Client: The target is RaiA, the ribosome-associated translation inhibitor from Bacteroidota, and the binder is a 71-residue minibinder.
Target sequence: MRIIIETPDFKASPSLKTFIESKVAKLEKLHKGIISAEITLEIDVKKTKEVIRCTLILNIPGKDEYVKASSSIFEDAILKAVEAAQRRLRIRKTQTLLDRKKGVKVKSR
Starting binder sequence: MREGERVLRSFPINEDGSIRAVLAEKDGEYRLYIVDGNVASGSPVPEDKIEEGIEEYKEQAREYLRMKEAQ

Modelled complex:
């Protein structure tokens, strides 16, 4: 799985990059077919305060997964986005198991 | 790299070339990356700042390598 970290408004510290990598790498445990994970961290000013937006795109054969999260703290925004992606992947895994029980072939012929 | 992104220039930092500074382009937008194996980290760069940005990213990639080797 390739990991792309995008920070258009700032330069991410090495420790932040390591944190992102460690949390995002866990997603591969839930789905072996993930080709890449794209994380974008943006600083957005809403009203009078900074809001960190974390957008996470999982490129997966058949259908990509797309999640967003926000927080005033970088690590929290990343964790929220990763947790949302985990929920998406668990739903996807459950659907695959149901299709196999019914005899439906989802990924190959 | 991001889907549809093309590498314009690539500068190896270590002996085996696993750590690189990379200039990439997609849809007329330029980005600089530090690449280490399957991980790329970077930001947009204005076209008029590309050469300055390349030198900055090479230095950042050397610092990253030094940190990694100190483990």
């Amino acid at each position: 799985m390739r990991i792309i970290i995008e920070t258009p408004d700032f330069k991410a510290s090495p420790s932040l990059k390591t944190f992102i990598e460690s949390k995002v790498a866990k997603l591969e445990k839930l789905h072996k077919g993930i080709i890449s994970a794209e994380i974008t961290l943006e600083i957005d000013v809403k009203k009078t305060k900074e809001v960190i937006r974390c957008t996470l795109i999982l490129n997966i054969p058949g259908k990509d997964e797309y999640v967003k999260a926000s927080s005033s703290i970088f690590e929290d925004a990343i964790l929220k986005a990763v947790e949302a992606a985990q929920r998406r992947l668990r739903i996807r895994k459950t659907q695959t198991l149901l299709d196999r029980k019914k005899g439906v072939k989802v990924k190959s012929r | 790299m991001r889907e549809g992104e093309r590498v314009l220039r690539s500068f190896p930092i270590n002996e085996d070339g696993s750590i690189r500074a990379v200039l990439a382009e997609k849809d007329g937008e330029y980005r600089l990356y530090i690449v280490d194996g399957n991980v790329a980290s970077g930001s947009p760069v204005p076209e008029d700042k590309i050469e300055e940005g390349i030198e900055e990213y090479k230095e950042q990639a050397r610092e990253y390598l030094r940190m990694k080797e100190a483990q």
Structures here are computed, and so is every verdict on whether a change helps, harms or leaves binding alone; nothing is measured. The first variant is V39T, on a strand of the binder. What does V39 do, and what follows from the replacement?

Consultant: V39 packs against the target's I3 and E21. With threonine there, the variant is about as good a predicted binder as the start, so the working design keeps V39. T39 still packs on I3 and E21 and adds a hydrogen bond to E21. Elsewhere, two hydrogen bonds at the target's first residues disappear, one from the binder's M1 and one from N38. Threonine is close to valine in size but polar, so the new bond may offset those losses.

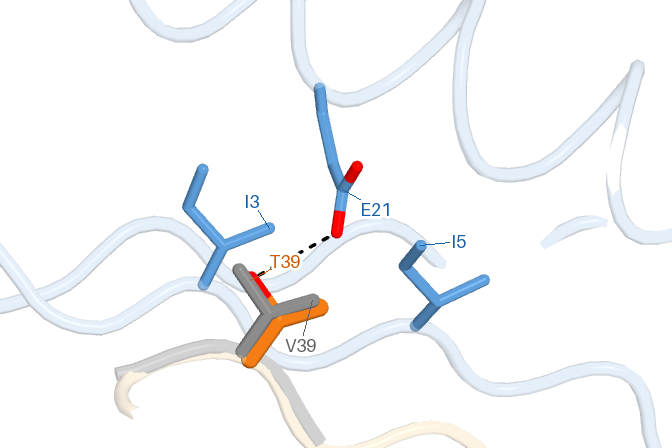
Close-up of V39T, with the old side chain in gray, the new one in orange and the target's I3, I5 and E21 in blue. The close-ups each come from a single predicted structure, whose polar contacts are dashed; the discussion ignores those that don't recur across predictions.

Client: Now V39T together with G42S, on the same strand. What is G42 doing beforehand?

Consultant: G42 has no side chain; its backbone hydrogen-bonds to the backbone of the target's I5 and T7, strand to strand. V39 packs on I3 and E21 as before. The double variant is a far poorer predicted binder, and neither replacement is kept. The model finds no reliable placement for it, so there are no new contacts to read. Since V39T alone changes little, suspicion falls on G42S, perhaps because even a small side chain is unwelcome where the two backbones pair.

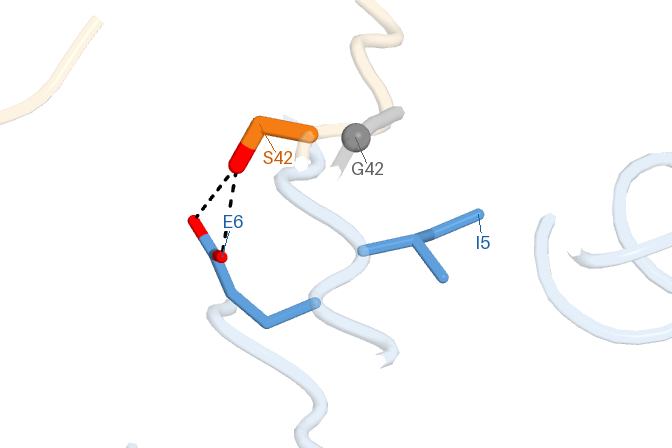
Close-up of G42S with the target's I5 and E6.

Client: Next, Y33F with A40Q. These sit on neighboring strands of the binder. What do they touch?

Consultant: Y33 packs on the target's I4 and hydrogen-bonds to E6. A40 pairs through its backbone with I3 and I5. Making both replacements gives a far poorer predicted binder, and the working design is unchanged. Again no dependable pose emerges. Phenylalanine lacks the hydroxyl of tyrosine, and glutamine is much larger than alanine; either could hurt, and this variant cannot say which does.

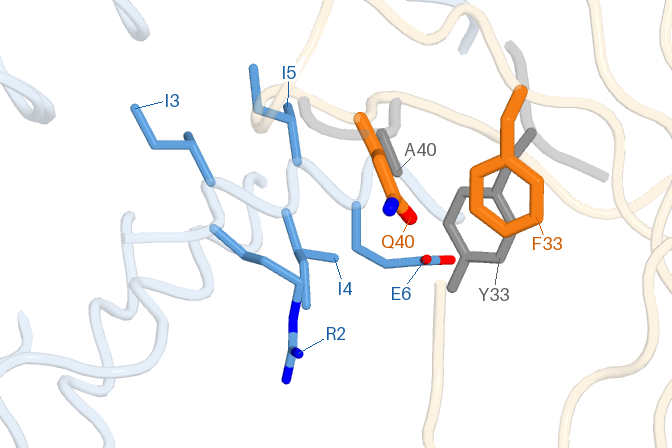
Close-up of A40Q and Y33F with the target's R2, I3, I4, I5 and E6.

Client: What about R31Q plus E56A, one on a strand and one on the helix?

Consultant: R31 forms a salt bridge with the target's E6, while E56 has no lasting contact with the target. In predicted binding, the variant roughly matches the working design, which stays as it is. The binder settles in a different pose, where Q31 only grazes the target's Y66 and A56 touches nothing steadily. Glutamine carries no charge, so the salt bridge cannot form. The contacts do not explain why so little is lost overall.

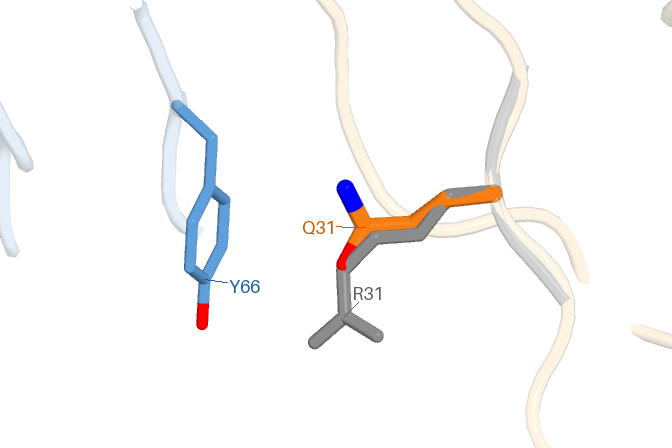
Close-up of R31Q, with the old binder laid onto the new pose, and the target's Y66.

Client: Then S43Q, further along the strand that holds V39 and A40. What is the serine's role?

Consultant: The side chain of S43 hydrogen-bonds to the backbone of the target's T7. The glutamine variant is a better predicted binder and becomes the working design, so Q43 is carried forward. Q43 makes the same kind of bond to T7. Glutamine is longer and still polar, which may suit this edge of the interface, but the listed contacts do not account for the gain.

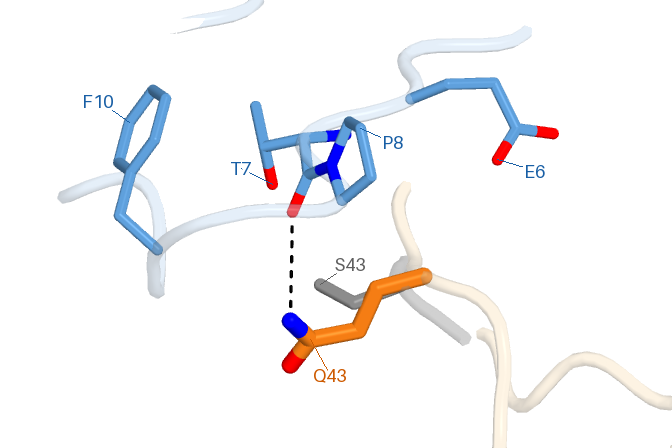
Close-up of S43Q with the target's E6, T7, P8 and F10.

Client: With Q43 in place, consider S41A. What does S41 contact?

Consultant: S41 packs on the target's K17. Replacing it with alanine yields an equivalent predicted binder, and S41 stays. A41 reaches both I5 and K17, and the binder's R2 gains a salt bridge with the target's E38. Against that, Y33 no longer packs on I4 and Q43 loses its bond to T7. Alanine is small and nonpolar, so it can sit against I5, but the gains and losses seem to cancel.

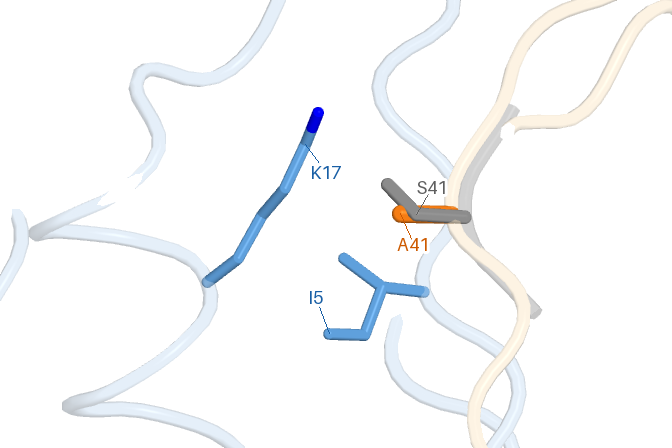
Close-up of S41A with the target's I5 and K17.

Client: Now M1L and M67K together, at opposite ends of the chain. What do the two methionines do?

Consultant: M1 uses its backbone, not its side chain, to hydrogen-bond to the target's R2. M67, near the end of the helix, packs on the target's P14. This pair makes a far poorer predicted binder, and both methionines remain. No trustworthy pose is left to inspect. Lysine puts a charge where a nonpolar side chain met a proline, which is a possible cause, but M1L has not been tested apart from it.

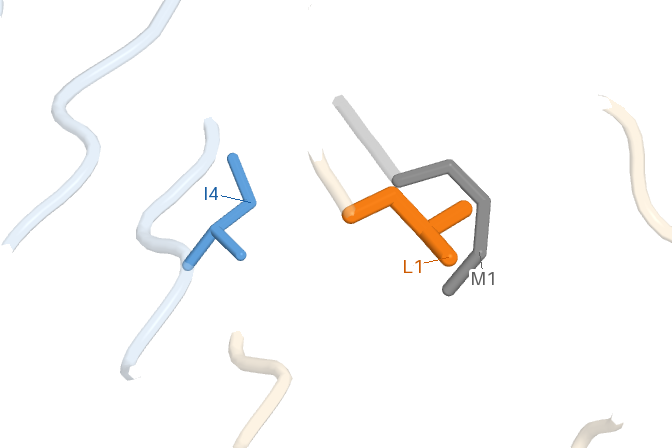
Close-up of M1L, with the variant laid onto the earlier design's pose, and the target's I4.

Client: And N38W with P44M, on either side of the strand's pairing residues?

Consultant: The side chain of N38 hydrogen-bonds to the backbone of the target's M1, and its own backbone pairs with I3. P44 packs on the target's P8. The variant turns out a far poorer predicted binder, so N38 and P44 are retained. The model cannot place it with confidence. Tryptophan is far bulkier than asparagine and cannot replace its amide, which may matter, though P44M could be responsible instead.

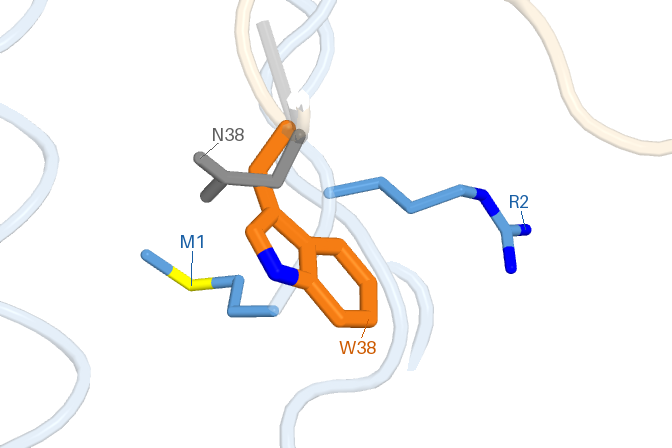
Close-up of N38W, with the variant laid onto the earlier design's pose, and the target's M1 and R2.

Client: Take M67G alone, then. What changes when that helix position loses its side chain?

Consultant: In the working design, M67 packs on P14. Glycine there leaves predicted binding about level, and M67 is kept. G67 has no steady contact with the target, as expected for a residue without a side chain. The methionine's contact with P14 therefore seems to contribute little by itself.

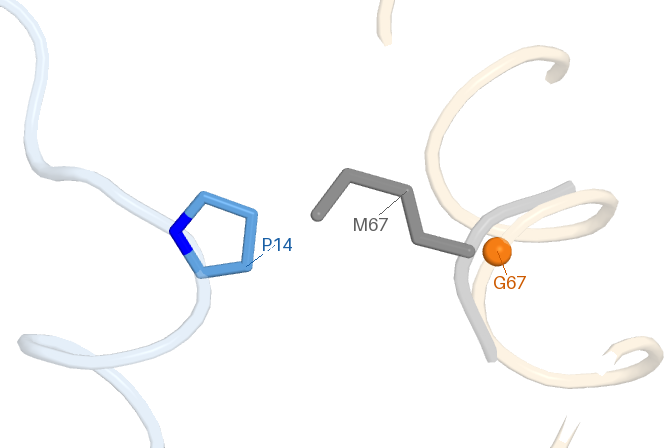
Close-up of M67G with the target's P14.

Client: And N38Q alone, which keeps the amide but lengthens the side chain?

Consultant: N38 bonds to the backbone of the target's M1 through its side chain and pairs with I3 through its backbone. The glutamine variant is neither a clearly better nor a clearly poorer predicted binder, and N38 stays. Q38 keeps the backbone pairing but trades the bond to M1 for packing on the target's R2. Nearby, the binder's R2 gains a salt bridge with E38 and P44 packs on E6, while Y33 loses its hydrogen bond to E6. The retained backbone pairing may be why the longer amide is tolerated.

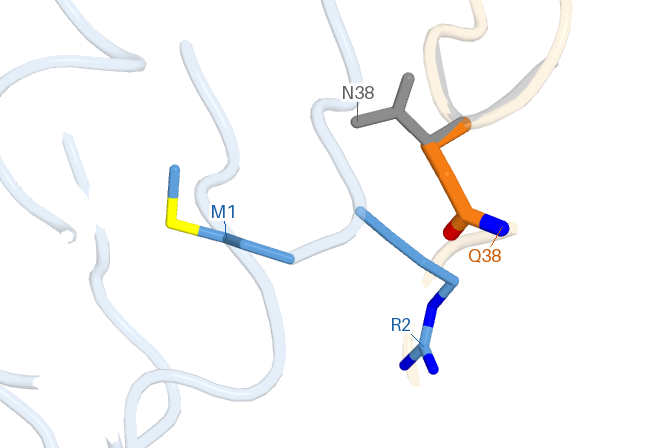
Close-up of N38Q with the target's M1 and R2.

Client: A40V comes next, on its own. What is at stake there?

Consultant: A40 bonds through its backbone to I3 and I5 on the target's strand. With valine, the variant is a poorer predicted binder, and A40 remains. V40 keeps both backbone bonds. The binder's R2 gains a salt bridge with E38, and S41 gains contacts with I5 and K17, but R2 stops packing on E38 and Y33 loses both I4 and E6. Valine is bulkier than alanine, so it may disturb its surroundings even with the pairing intact.

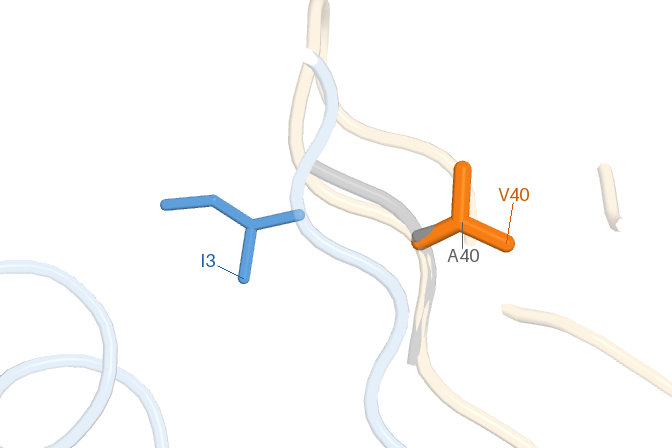
Close-up of A40V with the target's I3.

Client: Now E63I with M67A, both on the helix. What are they doing beforehand?

Consultant: E63 has no lasting contact with the target, and M67 packs on P14. Together the replacements make a better predicted binder, so I63 and A67 join Q43 in the working design. I63 just brushes P14, and A67 still packs on it. The binder's R2 gains a salt bridge with E38 and Y64 packs on K17, though Y33 no longer packs on I4. Exchanging a charged side chain for a nonpolar one beside a proline is a plausible source of the gain, but the pair is not separated.

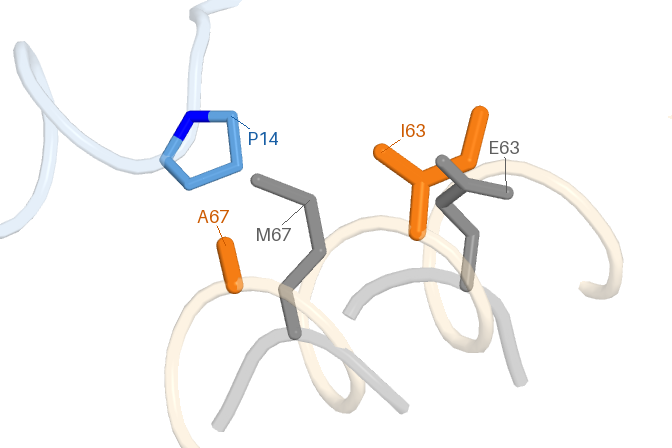
Close-up of M67A and E63I with the target's P14.

Client: From that design, Y33F with A40P. What contacts are in play?

Consultant: Y33 now holds only its hydrogen bond to E6, and A40 still pairs by backbone with I3 and I5. The variant is a far poorer predicted binder; Y33 and A40 stay put. It has no reliable pose. Proline lacks the backbone N–H that strand pairing commonly uses, so A40P is a likely contributor, but Y33F may share the blame.

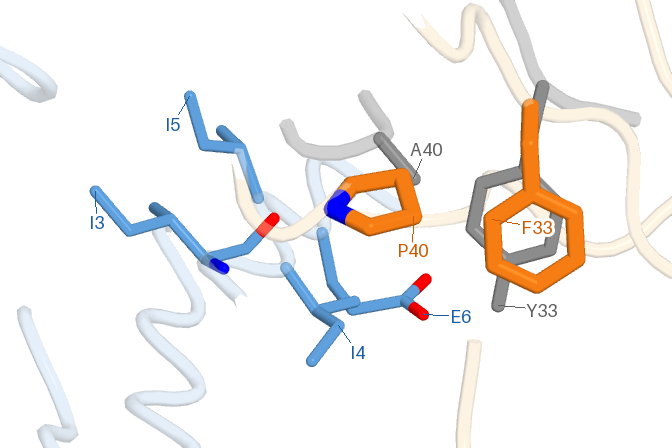
Close-up of A40P and Y33F, with the variant laid onto the earlier design's pose, and the target's I3, I4, I5 and E6.

Client: What of R2Q, in the loop at the start of the binder?

Consultant: The binder's R2 packs on the target's E38 and forms a salt bridge with it. Glutamine makes a far poorer predicted binder, and R2 is kept. No convincing pose survives. Glutamine is polar but uncharged, so the likeliest loss is the attraction to E38.

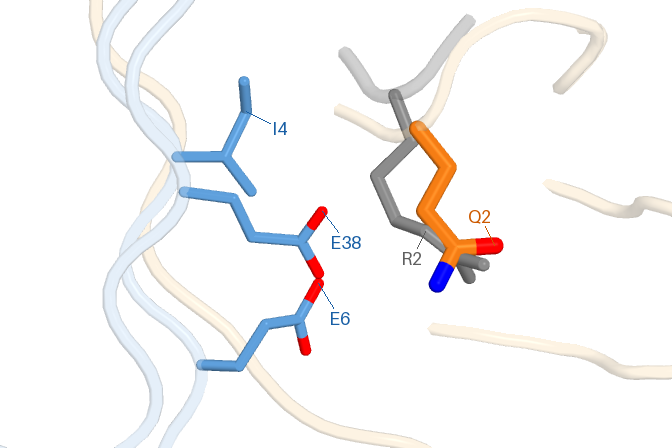
Close-up of R2Q, with the variant laid onto the earlier design's pose, and the target's I4, E6 and E38.

Client: Then P44A with Y64F, one at the strand's end and one on the helix?

Consultant: P44 packs on the target's P8, and Y64 packs on P14 and K17. This variant comes out as a far poorer predicted binder, and neither replacement is adopted. A44 scarcely meets E6, while F64 keeps P14 but loses K17. The smaller alanine and the missing tyrosine hydroxyl may each weaken the fit; their shares cannot be told apart.

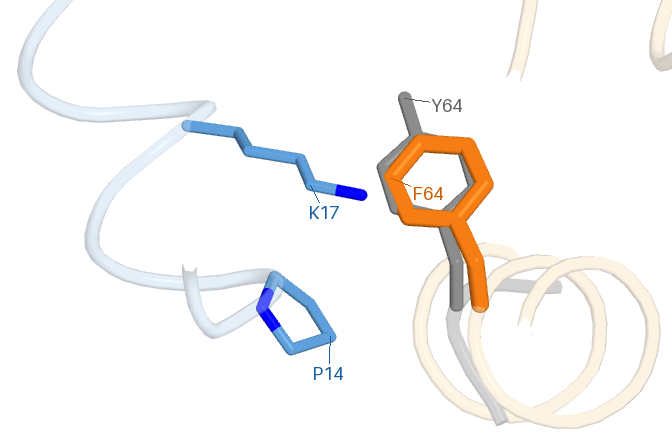
Close-up of Y64F with the target's P14 and K17.

Client: Next, R2N with V39I. How do those two residues sit before the change?

Consultant: The binder's R2 packs on and salt-bridges E38, and V39 packs on I3 and E21. Replacing both produces a far poorer predicted binder, so R2 and V39 remain. The model offers no confident placement. Asparagine, like glutamine, lacks arginine's charge, which fits the loss, but the effect of V39I alone is unknown.

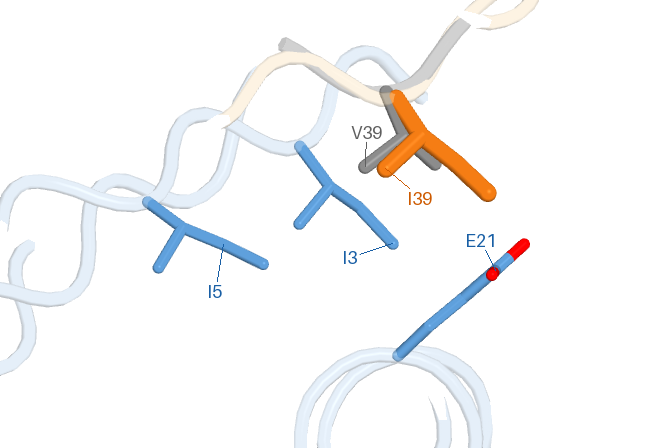
Close-up of V39I, with the variant laid onto the earlier design's pose, and the target's I3, I5 and E21.

Client: And S41I with Q60L, on the strand and the helix?

Consultant: S41 packs on I5 and K17, and Q60 packs on K11. With both replaced, the variant is a better predicted binder, and I41 and L60 enter the working design. I41 packs on I5, A12 and K17, and L60 still packs on K11. Y33 regains I4, D36 forms a salt bridge with K17, and V39 reaches K17, while R2 no longer packs on E38. The larger nonpolar side chain at 41 probably covers more of the target, though Q60L may also contribute.

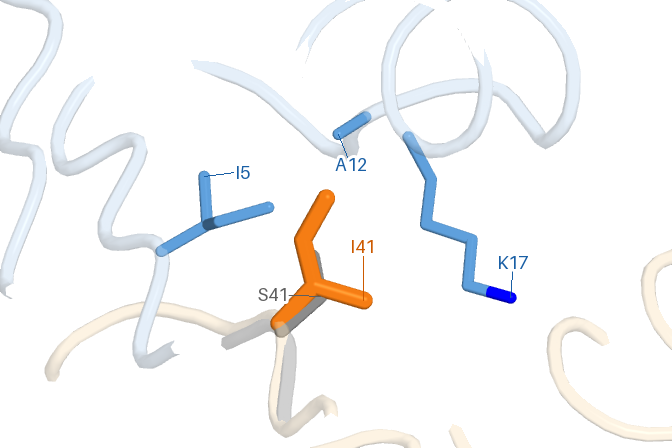
Close-up of S41I with the target's I5, A12 and K17.

Client: Which design stands best after all of these?

Consultant: The last one, which carries S41I, S43Q, Q60L, E63I and M67A. It is a far better predicted binder than the start, and its modelled interface is confident. Whether it binds in reality is unknown.
Final binder sequence: MREGERVLRSFPINEDGSIRAVLAEKDGEYRLYIVDGNVAIGQPVPEDKIEEGIEEYKELARIYLRAKEAQ

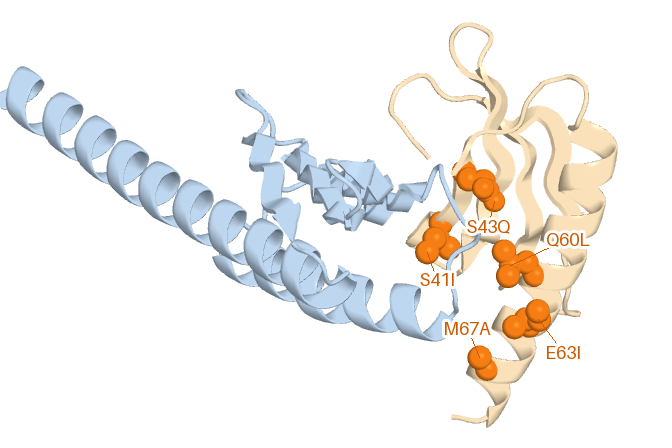
The whole final complex, with the target in pale blue, the binder in pale orange and the side chains that differ from the start as orange spheres.

Client: So what does this target want from a binder?

Consultant: The predictions favor a strand that pairs with the target's edge, flanked by charges and a mostly nonpolar helix face. Binder residues 38, 40 and 42 pair by backbone with the target's I3, I5 and T7. Position 40 favors small alanine: valine is poorer alone, and glutamine and proline fail in company with Y33F. Position 42 favors glycine, and position 38 accepts either amide, asparagine or glutamine.

Position 2 favors a positive charge facing E6 and E38; both neutral replacements fare far worse, one of them tested alone. R31 also pairs with E6, but its loss is tolerated in a shifted pose, so it looks less essential.

Between the strands and the helix, the predictions favor nonpolar cover over I5, A12, P14 and the K17 side chain. Isoleucine at 41, leucine at 60, and isoleucine at 63 with alanine at 67 all belong to improved designs, though each came as part of a pair. At 43, glutamine is favored over serine for reasons the contacts leave open. Keeping Y33, P44 and Y64 is prudent, since every variant that changes them does far worse, but always alongside another replacement.

What to avoid, then, is bulk at 40, any side chain at 42 and loss of charge at 2. Lysine at 67 and tryptophan at 38 are also doubtful, though neither was tested alone.